Learning from mutants of a minibinder against an anti-sigma factor antagonist

The target is an anti-sigma factor antagonist from Thermomonosporaceae, and the sequence shown may be one domain of it.

Target sequence: MPHGAGEPADTTPPDPLRIRSGTRGPCLVVAAEGELTILTADLLREHVLADMRALTGPPLVVLDVGEVSFCDSSGLNALIVLWKAAHRADGELVLARPERRFRTIIERSGLDRHLIAHPSADEAVEALTRR

Starting binder sequence: DDDDDVKKFRKSLDKFKKQVRRASKKGNPKSRKKARELLQLLFVFVLLYIFFVRARGGASEEEIEKAEKKLRKFVEMMLESD

In silico complex, binder last:
């Protein structure tokens, strides 16, 4: 019988990322908090893809990034993959509340022509609901 | 804010390099494909570094414009790929 051995220690702690999902009207609203890096971007991608697959009909996704404090190329890649997944399913994915650094990435990369950002989750839900 | 950006990029760069080294060491075809994908993301990482760190600290306007052009091409390529 094993005697209360702790879990093996990870010598490189992961960047924290917290993800919460819910629905508001017809929209799937996913909120992320923390950093989107090489260690965490896959977690967000897999989480949102799973949420979209659980929906019946075209997904209308609001990705609330207001508590995302850092996003690198891994985060950018995850956003592109998610946007494409929503569009392939005849749905849509938009952002809510990106901070200035995040907005700069989207704008400088040209992704802003496809991935629309709203200043609040409420506005994002309203925009998608009108579709 | 500026000093925080540099620290975050440096920390993330170290993690990127570690992941590339891990994928490259294994030598099987799946790990080589993973290493190539990670190197693409590292290249894009460097482009973002130019925007957030180098632009404030001495990158020329030409360097910034070239980085932006490459970043836009990367996004365009990803949007069009399957």
């Amino acid at each position: 019988m094993p005697h209360g051995a702790g879990e093996p220690a990870d010598t490189t702690p992961p960047d924290p990322l917290r993800i919460r999902s819910g629905t508001r009207g017809p929209c799937l609203v996913v909120a992320a908090e923390g950093e989107l890096t090489i260690l965490t971007a896959d977690l967000l991608r897999e989480h949102v893809l799973a949420d979209m697959r659980a929906l019946t009909g075209p997904p209308l996704v609001v990705l609330d990034v207001g508590e995302v404090s850092f996003c690198d190329s891994s985060g950018l890649n995850a956003l592109i993959v998610l946007w494409k997944a929503a569009h392939r399913a005849d749905g849509e994915l938009v952002l809510a509340r990106p901070e200035r650094r995040f907005r700069t990435i989207i704008e400088r990369s040209g992704l802003d022509r496809h991935l629309i950002a709203h200043p609040s989750a409420d506005e994002a839900v309203e925009a998608l609901t009108r579709r | 804010d500026d000093d925080d950006d540099v620290k975050k990029f440096r920390k993330s760069l170290d993690k990127f390099k570690k992941q590339v080294r891990r994928a490259s060491k294994k030598g099987n075809p799946k790990s080589r494909k993973k290493a190539r994908e990670l190197l693409q993301l590292l290249f894009v990482f460097v482009l973002l570094y130019i925007f957030f760190v180098r632009a404030r600290g001495g990158a020329s306007e030409e360097e910034i414009e070239k980085a932006e052009k490459k970043l836009r091409k990367f996004v365009e390529m990803m949007l069009e790929s399957d």

Every structure and every verdict on binding below comes from computation, not from an experiment.

1. What happens when tyrosine stands in place of Glu68, in the binder's third helix? This mutant is expected to hurt badly, so the starting design remains the best design so far. Before the swap, Glu68 packs against the target's Arg108 and forms a salt bridge with it. Tyrosine is not placed with any confidence in the model, so its new contacts cannot be read. A likely reason for the drop is the lost charge pairing: glutamate is negative and arginine positive, while tyrosine is neutral.

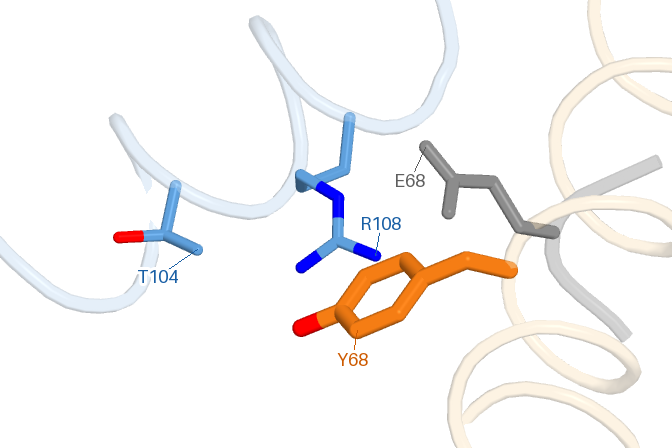
Tyrosine in place of Glu68, near the target's Thr104 and Arg108, with the old side chain in gray, the new one in orange and the target's residues in blue. In every panel, a dashed line is a polar contact in that particular model; the description keeps to bonds found in a majority of the models.

2. On the second helix, how does glutamine in place of Phe45 fare? It is expected to help by a large margin, and the mutant becomes the best design so far, with Gln45 carried forward. Phe45 only packs against the target's Asp72. Gln45 keeps that contact and its side chain adds a hydrogen bond to the backbone of the target's Ser73. Elsewhere, the binder's Phe16 now also packs on Asp72. Glutamine probably suits this spot because it is polar, as its surroundings are, and can hydrogen bond where phenylalanine cannot.

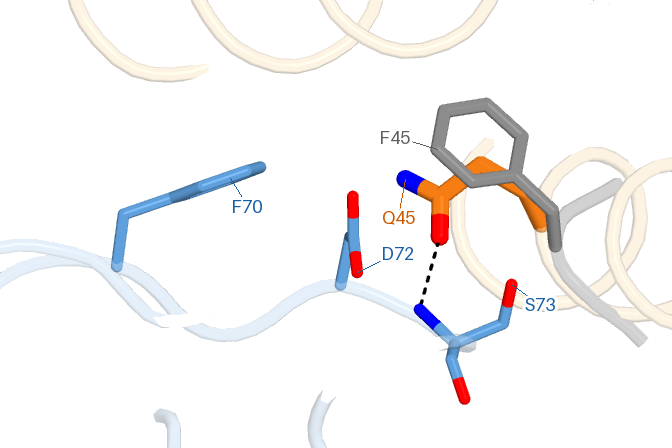
Glutamine in place of Phe45, with the target's Phe70, Asp72 and Ser73.

3. Lys26 lies in the loop after the first helix. Does glutamine in its place change anything? Hardly: the mutant is predicted to be on a par with the best design so far, which stays as it was. Neither the lysine nor the glutamine holds a steady contact with the target. The swap removes a positive charge, but apparently at a place where the target does not feel it much.

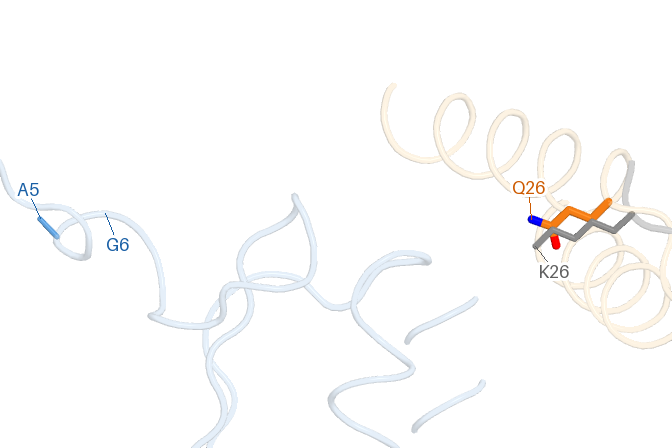
Glutamine in place of Lys26, with the target's Ala5 and Gly6.

4. What does serine do in place of Asp1, at the very start of the binder? It is expected to make little difference, and the swap is not kept. Asp1 has no steady contact with the target in this design, and neither does Ser1. One contact is lost far from the swap, where the binder's Val75 no longer packs on the target's Ile80, but the prediction does not shift noticeably with it.

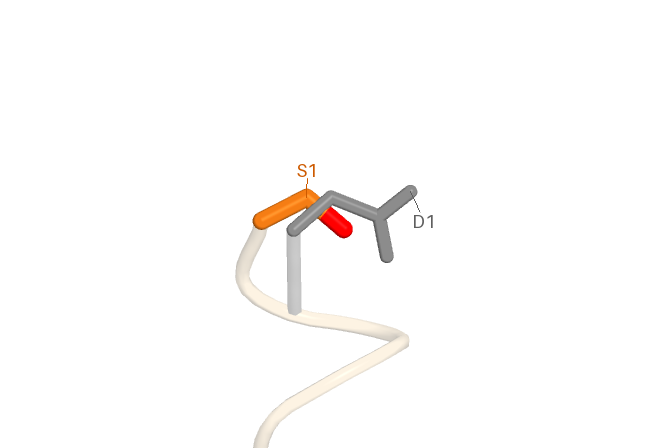
Serine in place of Asp1, with no target residue close enough to be drawn.

5. Two swaps come together here: valine in place of Phe52 on the second helix, and asparagine in place of Asp82 at the binder's tail end. Is the pair a gain or a loss? Neither, as far as the prediction can tell, and the best design so far stands. Phe52 packs on the target's Arg101, Thr104 and Ile105, whereas the smaller Val52 makes only slight contact with Arg101. At the tail, Asp82 lightly touches the target's Arg88, and Asn82 lightly touches Lys84 instead. The contacts do not explain why losing so much packing at position 52 appears to cost so little.

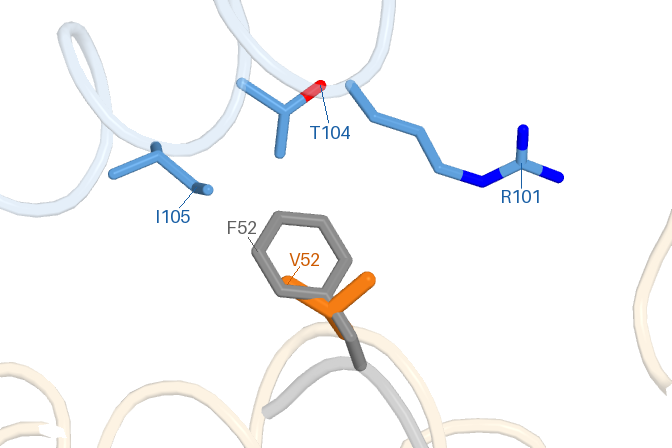
Valine in place of Phe52, with the target's Arg101, Thr104 and Ile105.

6. Now the first helix changes at two places, with asparagine in place of Asp5 and aspartate in place of Phe16. What is the effect of the pair? It is expected to hurt badly, and neither swap is kept. Asp5 forms a salt bridge with the target's Arg101, while Asn5 only packs against it. Phe16 packs on the target's Ile38 and Asp72, but Asp16 has no more than a slight contact with Ile38 and Ser73. The binder's Gln45 gains a hydrogen bond to Ser73, and its Leu41 stops packing there. Losing a charge pair at one site and a large greasy side chain at the other could both contribute, but this mutant cannot say how much each matters.

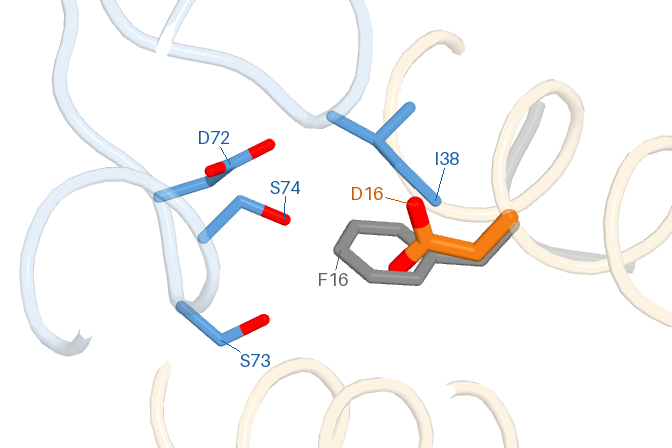
Aspartate in place of Phe16, with the target's Ile38, Asp72, Ser73 and Ser74.

7. Suppose Phe16 becomes histidine instead, with Asp5 left alone. Where does that land? Level with the best design so far, according to the prediction, so phenylalanine stays. His16 keeps the packing on the target's Ile38 and Asp72 and adds hydrogen bonds to Ser73 and Ser74. Around it the contacts rearrange: the binder's Leu41 shifts from Ser73 to Ser74, and its Leu48 loses Ile105. Histidine is aromatic like phenylalanine, which may be why it can hold the same packing, and its polar gains seem to be offset elsewhere.

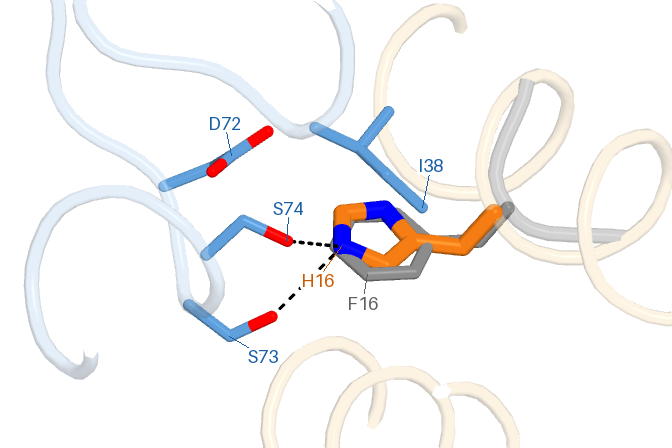
Histidine in place of Phe16, with the target's Ile38, Asp72, Ser73 and Ser74.

8. Val75 sits on the third helix. What if glutamate replaces it? The swap is expected to hurt badly, and valine is retained. Val75 packs on the target's Ile80, Ser109 and Leu111. Glu75 packs on Gly110 and Leu111 and hydrogen bonds to His114, but it gives up Ile80. The binder's Leu79 also loses its packing on Ile80 and Leu111, and Leu48 loses Ser73. The probable problem is a charged side chain set among greasy ones, a cost that one new hydrogen bond does not appear to repay.

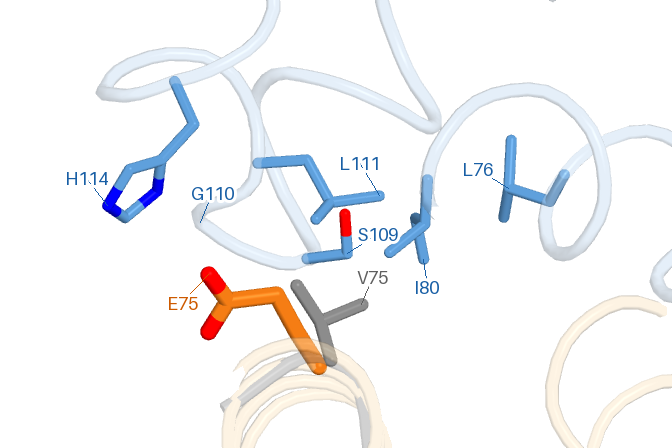
Glutamate in place of Val75, with the target's Leu76, Ile80, Ser109, Gly110, Leu111 and His114.

9. Isoleucine has the same number of atoms as leucine, only branched differently. Can it replace Leu41 on the second helix? Not according to the prediction, which expects this mutant to hurt badly, and Leu41 stays. Yet the listed contacts at the site are the same before and after: packing on the target's Ser73 and Asn77, and a hydrogen bond from the binder's backbone to Ser73. Nearby, Gln45 loses its packing on Asp72 while gaining a hydrogen bond to Ser73, and Ser12 and Phe16 pick up new packing. These contacts do not account for so large a drop.

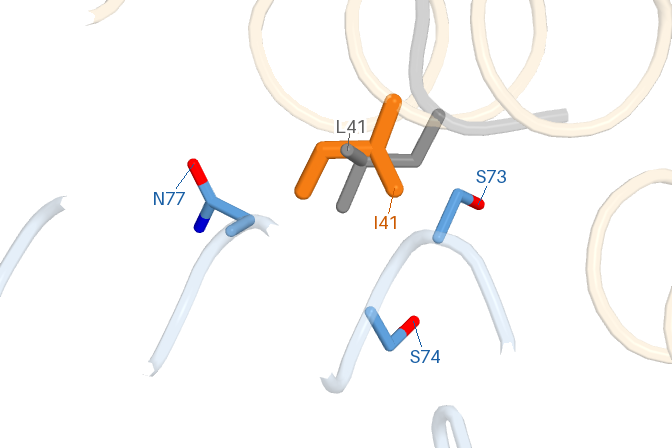
Isoleucine in place of Leu41, with the target's Ser73, Ser74 and Asn77.

10. Consider tyrosine in place of Phe51 on the second helix, together with isoleucine in place of Phe74 on the third. Do they improve matters? No, the pair is expected to hurt, and both phenylalanines remain. Phe51 packs on the target's Thr104 and Arg108; Tyr51 keeps Arg108, adds a hydrogen bond to it and loses Thr104. Phe74 only grazes Asn77 and Ile80, and Ile74 has no steady contact at all. The binder's Met78 gains Asn77 while its Val75 loses Ile80. With two swaps made at once, the contacts do not show which one is responsible.

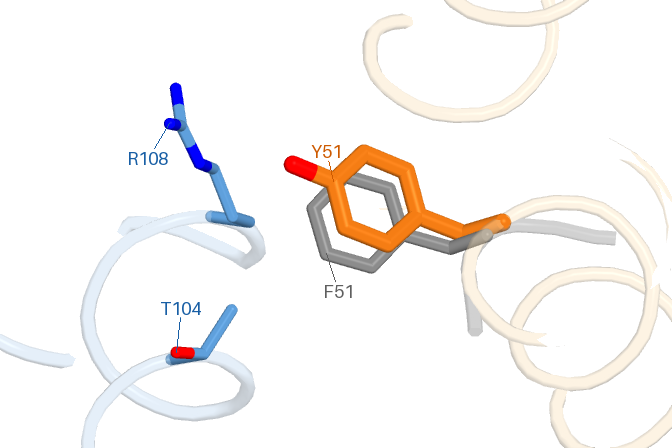
Tyrosine in place of Phe51, with the target's Thr104 and Arg108.

11. Here arginine stands in place of Lys15 on the first helix and aspartate in place of Leu41 on the second. How does this mutant compare? Worse, by the prediction, so the best design so far is unchanged. Arg15 keeps the salt bridge with the target's Asp15 and packs on Ile38 as well as Leu39, where Lys15 had only Leu39. Asp41 keeps the hydrogen bond from its backbone to Ser73, but the packing on Ser73 and Asn77 is gone. Lost packing at position 41 is the likelier culprit, though the pair does not isolate it, and Ile41 is predicted to fail even with that packing intact.

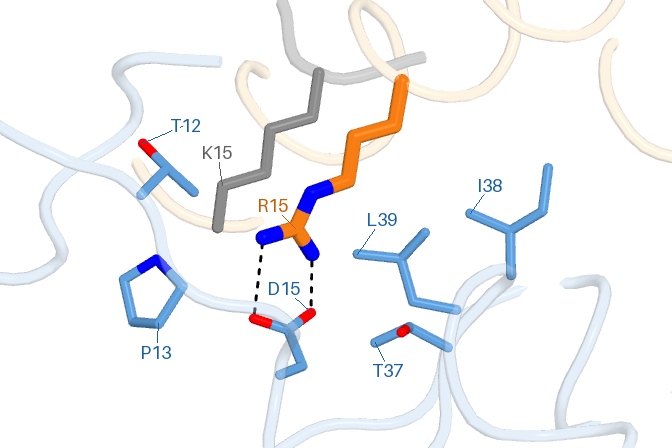
Arginine in place of Lys15, with the target's Thr12, Pro13, Asp15, Thr37, Ile38 and Leu39.

12. What follows from aspartate in place of Arg22, on the first helix, combined with histidine in place of Phe74, on the third? Next to nothing is expected to change, and neither swap is carried forward. Position 22 has no steady contact with the target before or after. Phe74 lightly touches the target's Asn77 and Ile80, and His74 loses even that. The binder's Leu41 and Met78 gain a little packing while Val75 loses Ile80. Both positions seem to lie at the margin of the interface, which would fit the flat result.

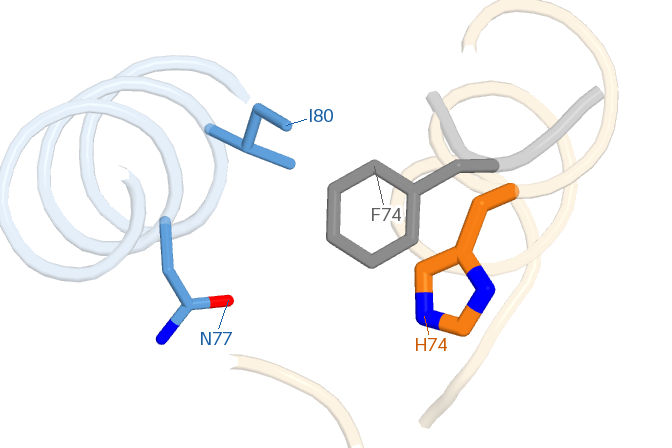
Histidine in place of Phe74, with the target's Asn77 and Ile80.

13. Two more swaps fall on the first helix: tyrosine in place of Asp5 and glutamine in place of Phe9. What do they do together? They are expected to help, plainly though not hugely, and this mutant becomes the best design so far, with Tyr5 and Gln9 joining Gln45. Asp5 had a salt bridge with the target's Arg101; Tyr5 packs on Arg101 and Phe70 and hydrogen bonds to the backbone of Cys71. Phe9 packed on Phe70; Gln9 still does, and it too hydrogen bonds to the backbone of Cys71. The binder's Asp2 now forms salt bridges with Arg100 and Arg101, and the backbone of Asp1 hydrogen bonds to Arg101. Some packing by Ser12 and Lys15 is lost. The gain may come from polar groups that also pack, with Asp2 taking over the charge pairing, but the credit cannot be split between the swaps.

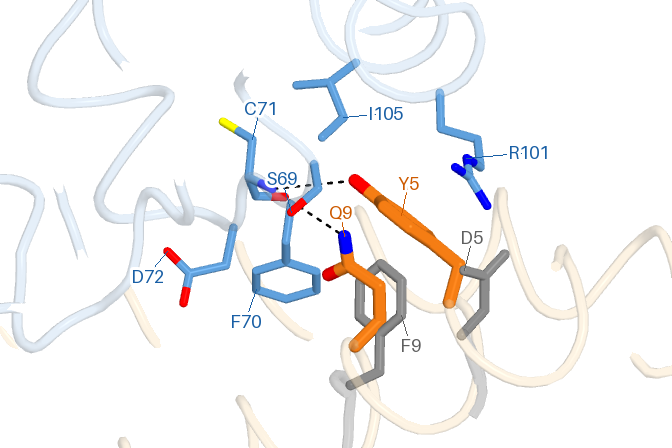
Tyrosine in place of Asp5 and glutamine in place of Phe9, with the target's Ser69, Phe70, Cys71, Asp72, Arg101 and Ile105.

14. With those swaps in place, can threonine stand in for Leu48 in the middle of the second helix? It is expected to hurt, and leucine stays. Leu48 packs on the target's Asp72, Ser73 and Ile105, while Thr48 reaches only Ile105. Elsewhere the binder's Met78 gains Asn77 and its Val75 loses Ile80. Threonine is smaller and more polar than leucine, so it probably fills this spot less well.

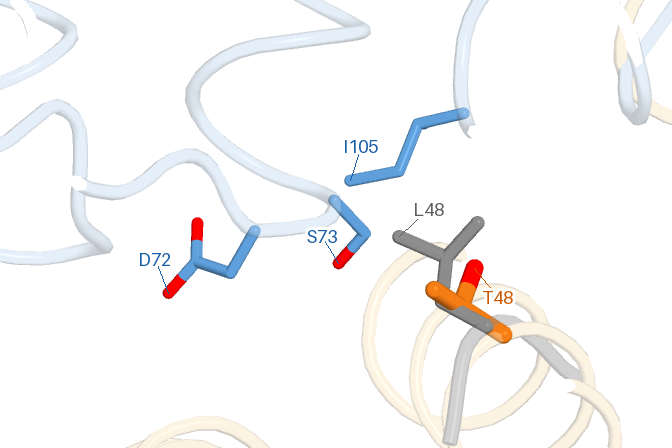
Threonine in place of Leu48, with the target's Asp72, Ser73 and Ile105.

15. On the third helix, glutamine replaces Glu76 and valine replaces Met78. Better, worse or neither? Neither: the prediction puts this mutant level with the best design so far, which is kept. Position 76 has no steady contact with the target in either version. Val78 keeps what Met78 had, namely packing on the target's Ile80 and a hydrogen bond from the binder's backbone to Lys84. The binder's Leu79 loses its packing on Leu111, with no visible penalty. Contacts preserved at position 78 fit the small effect.

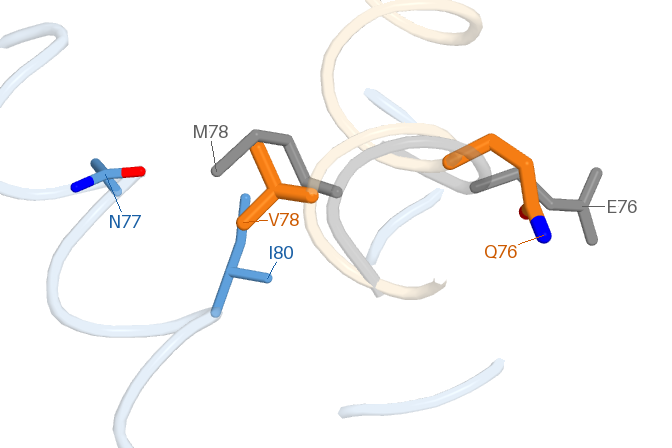
Valine in place of Met78 and glutamine in place of Glu76, with the target's Asn77 and Ile80.

16. Gln45 came in with an earlier mutant. What if glutamate, close to it in size, takes its place? This swap is expected to hurt, and glutamine holds its position. Glu45 still packs on the target's Asp72 and still hydrogen bonds to the backbone of Ser73. What is new is a negative charge close to the negative Asp72, and that repulsion is the likely cause. Other contacts go as well: the binder's Gln9 loses its hydrogen bond to Cys71, and Arg72 loses one to the backbone of Glu107 along with its packing on Gly110.

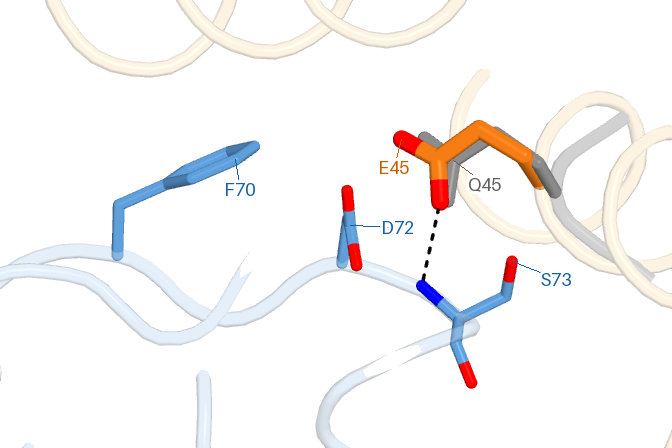
Glutamate in place of Gln45, with the target's Phe70, Asp72 and Ser73.

17. How much rides on the charge of Arg72, on the third helix, if glutamine replaces it? Little, it seems, since the mutant is expected to perform about the same and the swap is not kept. Arg72 hydrogen bonds to the backbone of the target's Glu107 and Arg108 and packs on Ser109 and Gly110. Gln72 keeps the bond to Arg108 and the packing on Ser109 and drops the rest. Glutamine is shorter and uncharged, but what it retains may be enough.

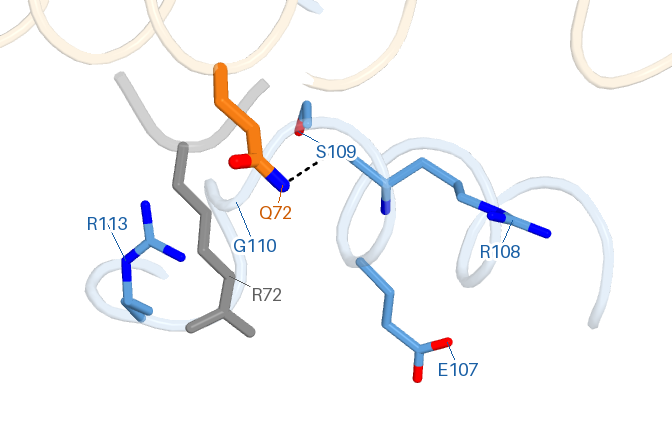
Glutamine in place of Arg72, with the target's Glu107, Arg108, Ser109, Gly110 and Arg113.

18. And glutamine in place of Met78, near the end of the third helix? Again no real change is expected, so methionine stays. Gln78 packs on the target's Ile80 and keeps the hydrogen bond from the binder's backbone to Lys84, just as Met78 does. The binder's Glu68 loses its packing on Arg108. Since the contacts at position 78 survive the change in polarity, the flat outcome is not surprising.

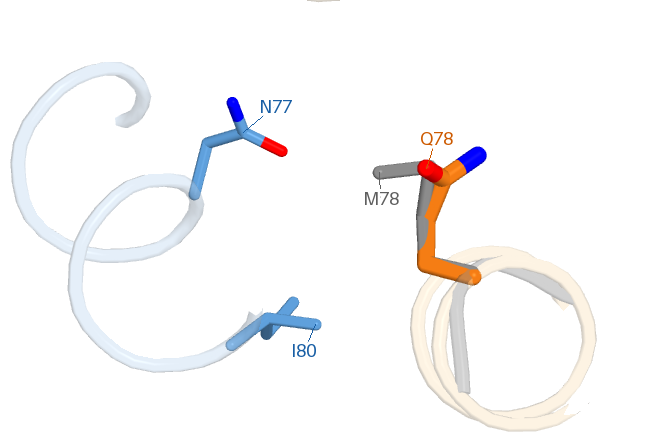
Glutamine in place of Met78, with the target's Asn77 and Ile80.

The overall best is therefore the mutant carrying Tyr5, Gln9 and Gln45, predicted to be far better than the starting design.

Final binder sequence: DDDDYVKKQRKSLDKFKKQVRRASKKGNPKSRKKARELLQLLFVQVLLYIFFVRARGGASEEEIEKAEKKLRKFVEMMLESD

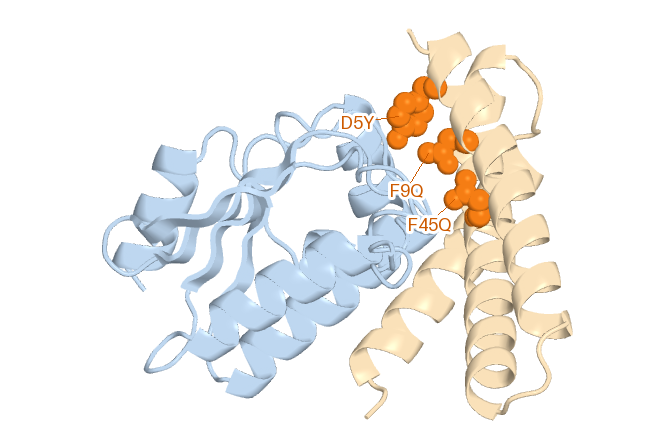
The whole final complex, with the target in pale blue, the binder in pale orange and the side chains that differ from the start as orange spheres.

What does this target want from a binder? Around its Phe70, Cys71, Asp72 and Ser73, the predictions favor neutral polar side chains that can pack and hydrogen bond at once. Glutamine at position 45 is the clearest case: it is preferred to both phenylalanine and glutamate, so a negative charge beside Asp72 is best avoided. Tyr5 and Gln9 follow the same pattern, but they are supported only as a pair.

Greasy side chains still matter where the binder's second and third helices meet the target. The predictions favor leucine at 41 and 48 and valine at 75. Glutamate at 75 and threonine at 48 are both expected to hurt, and position 41 is strict even toward isoleucine, for reasons the contacts leave open. Position 16, on the first helix, accepts phenylalanine or histidine; aspartate there looks risky, though it was only seen alongside a swap at position 5.

The target's arginines reward negative partners. Glu68 opposite Arg108 is worth keeping, and Asp2 pairs with Arg100 and Arg101 in the final model. Phe51 is also best left alone, with the caution that tyrosine there was only seen together with a change at 74.

Other positions look forgiving. Arg72 and Met78 each tolerate glutamine, and Phe52 tolerates valine in a paired mutant, even though all three touch the target. Changes at 1 and 26 also matter little, but Asp1 was replaced before its backbone contact with Arg101 appeared. A contact in a model, then, is a reason to look closely at a position, not proof that the position carries the binding.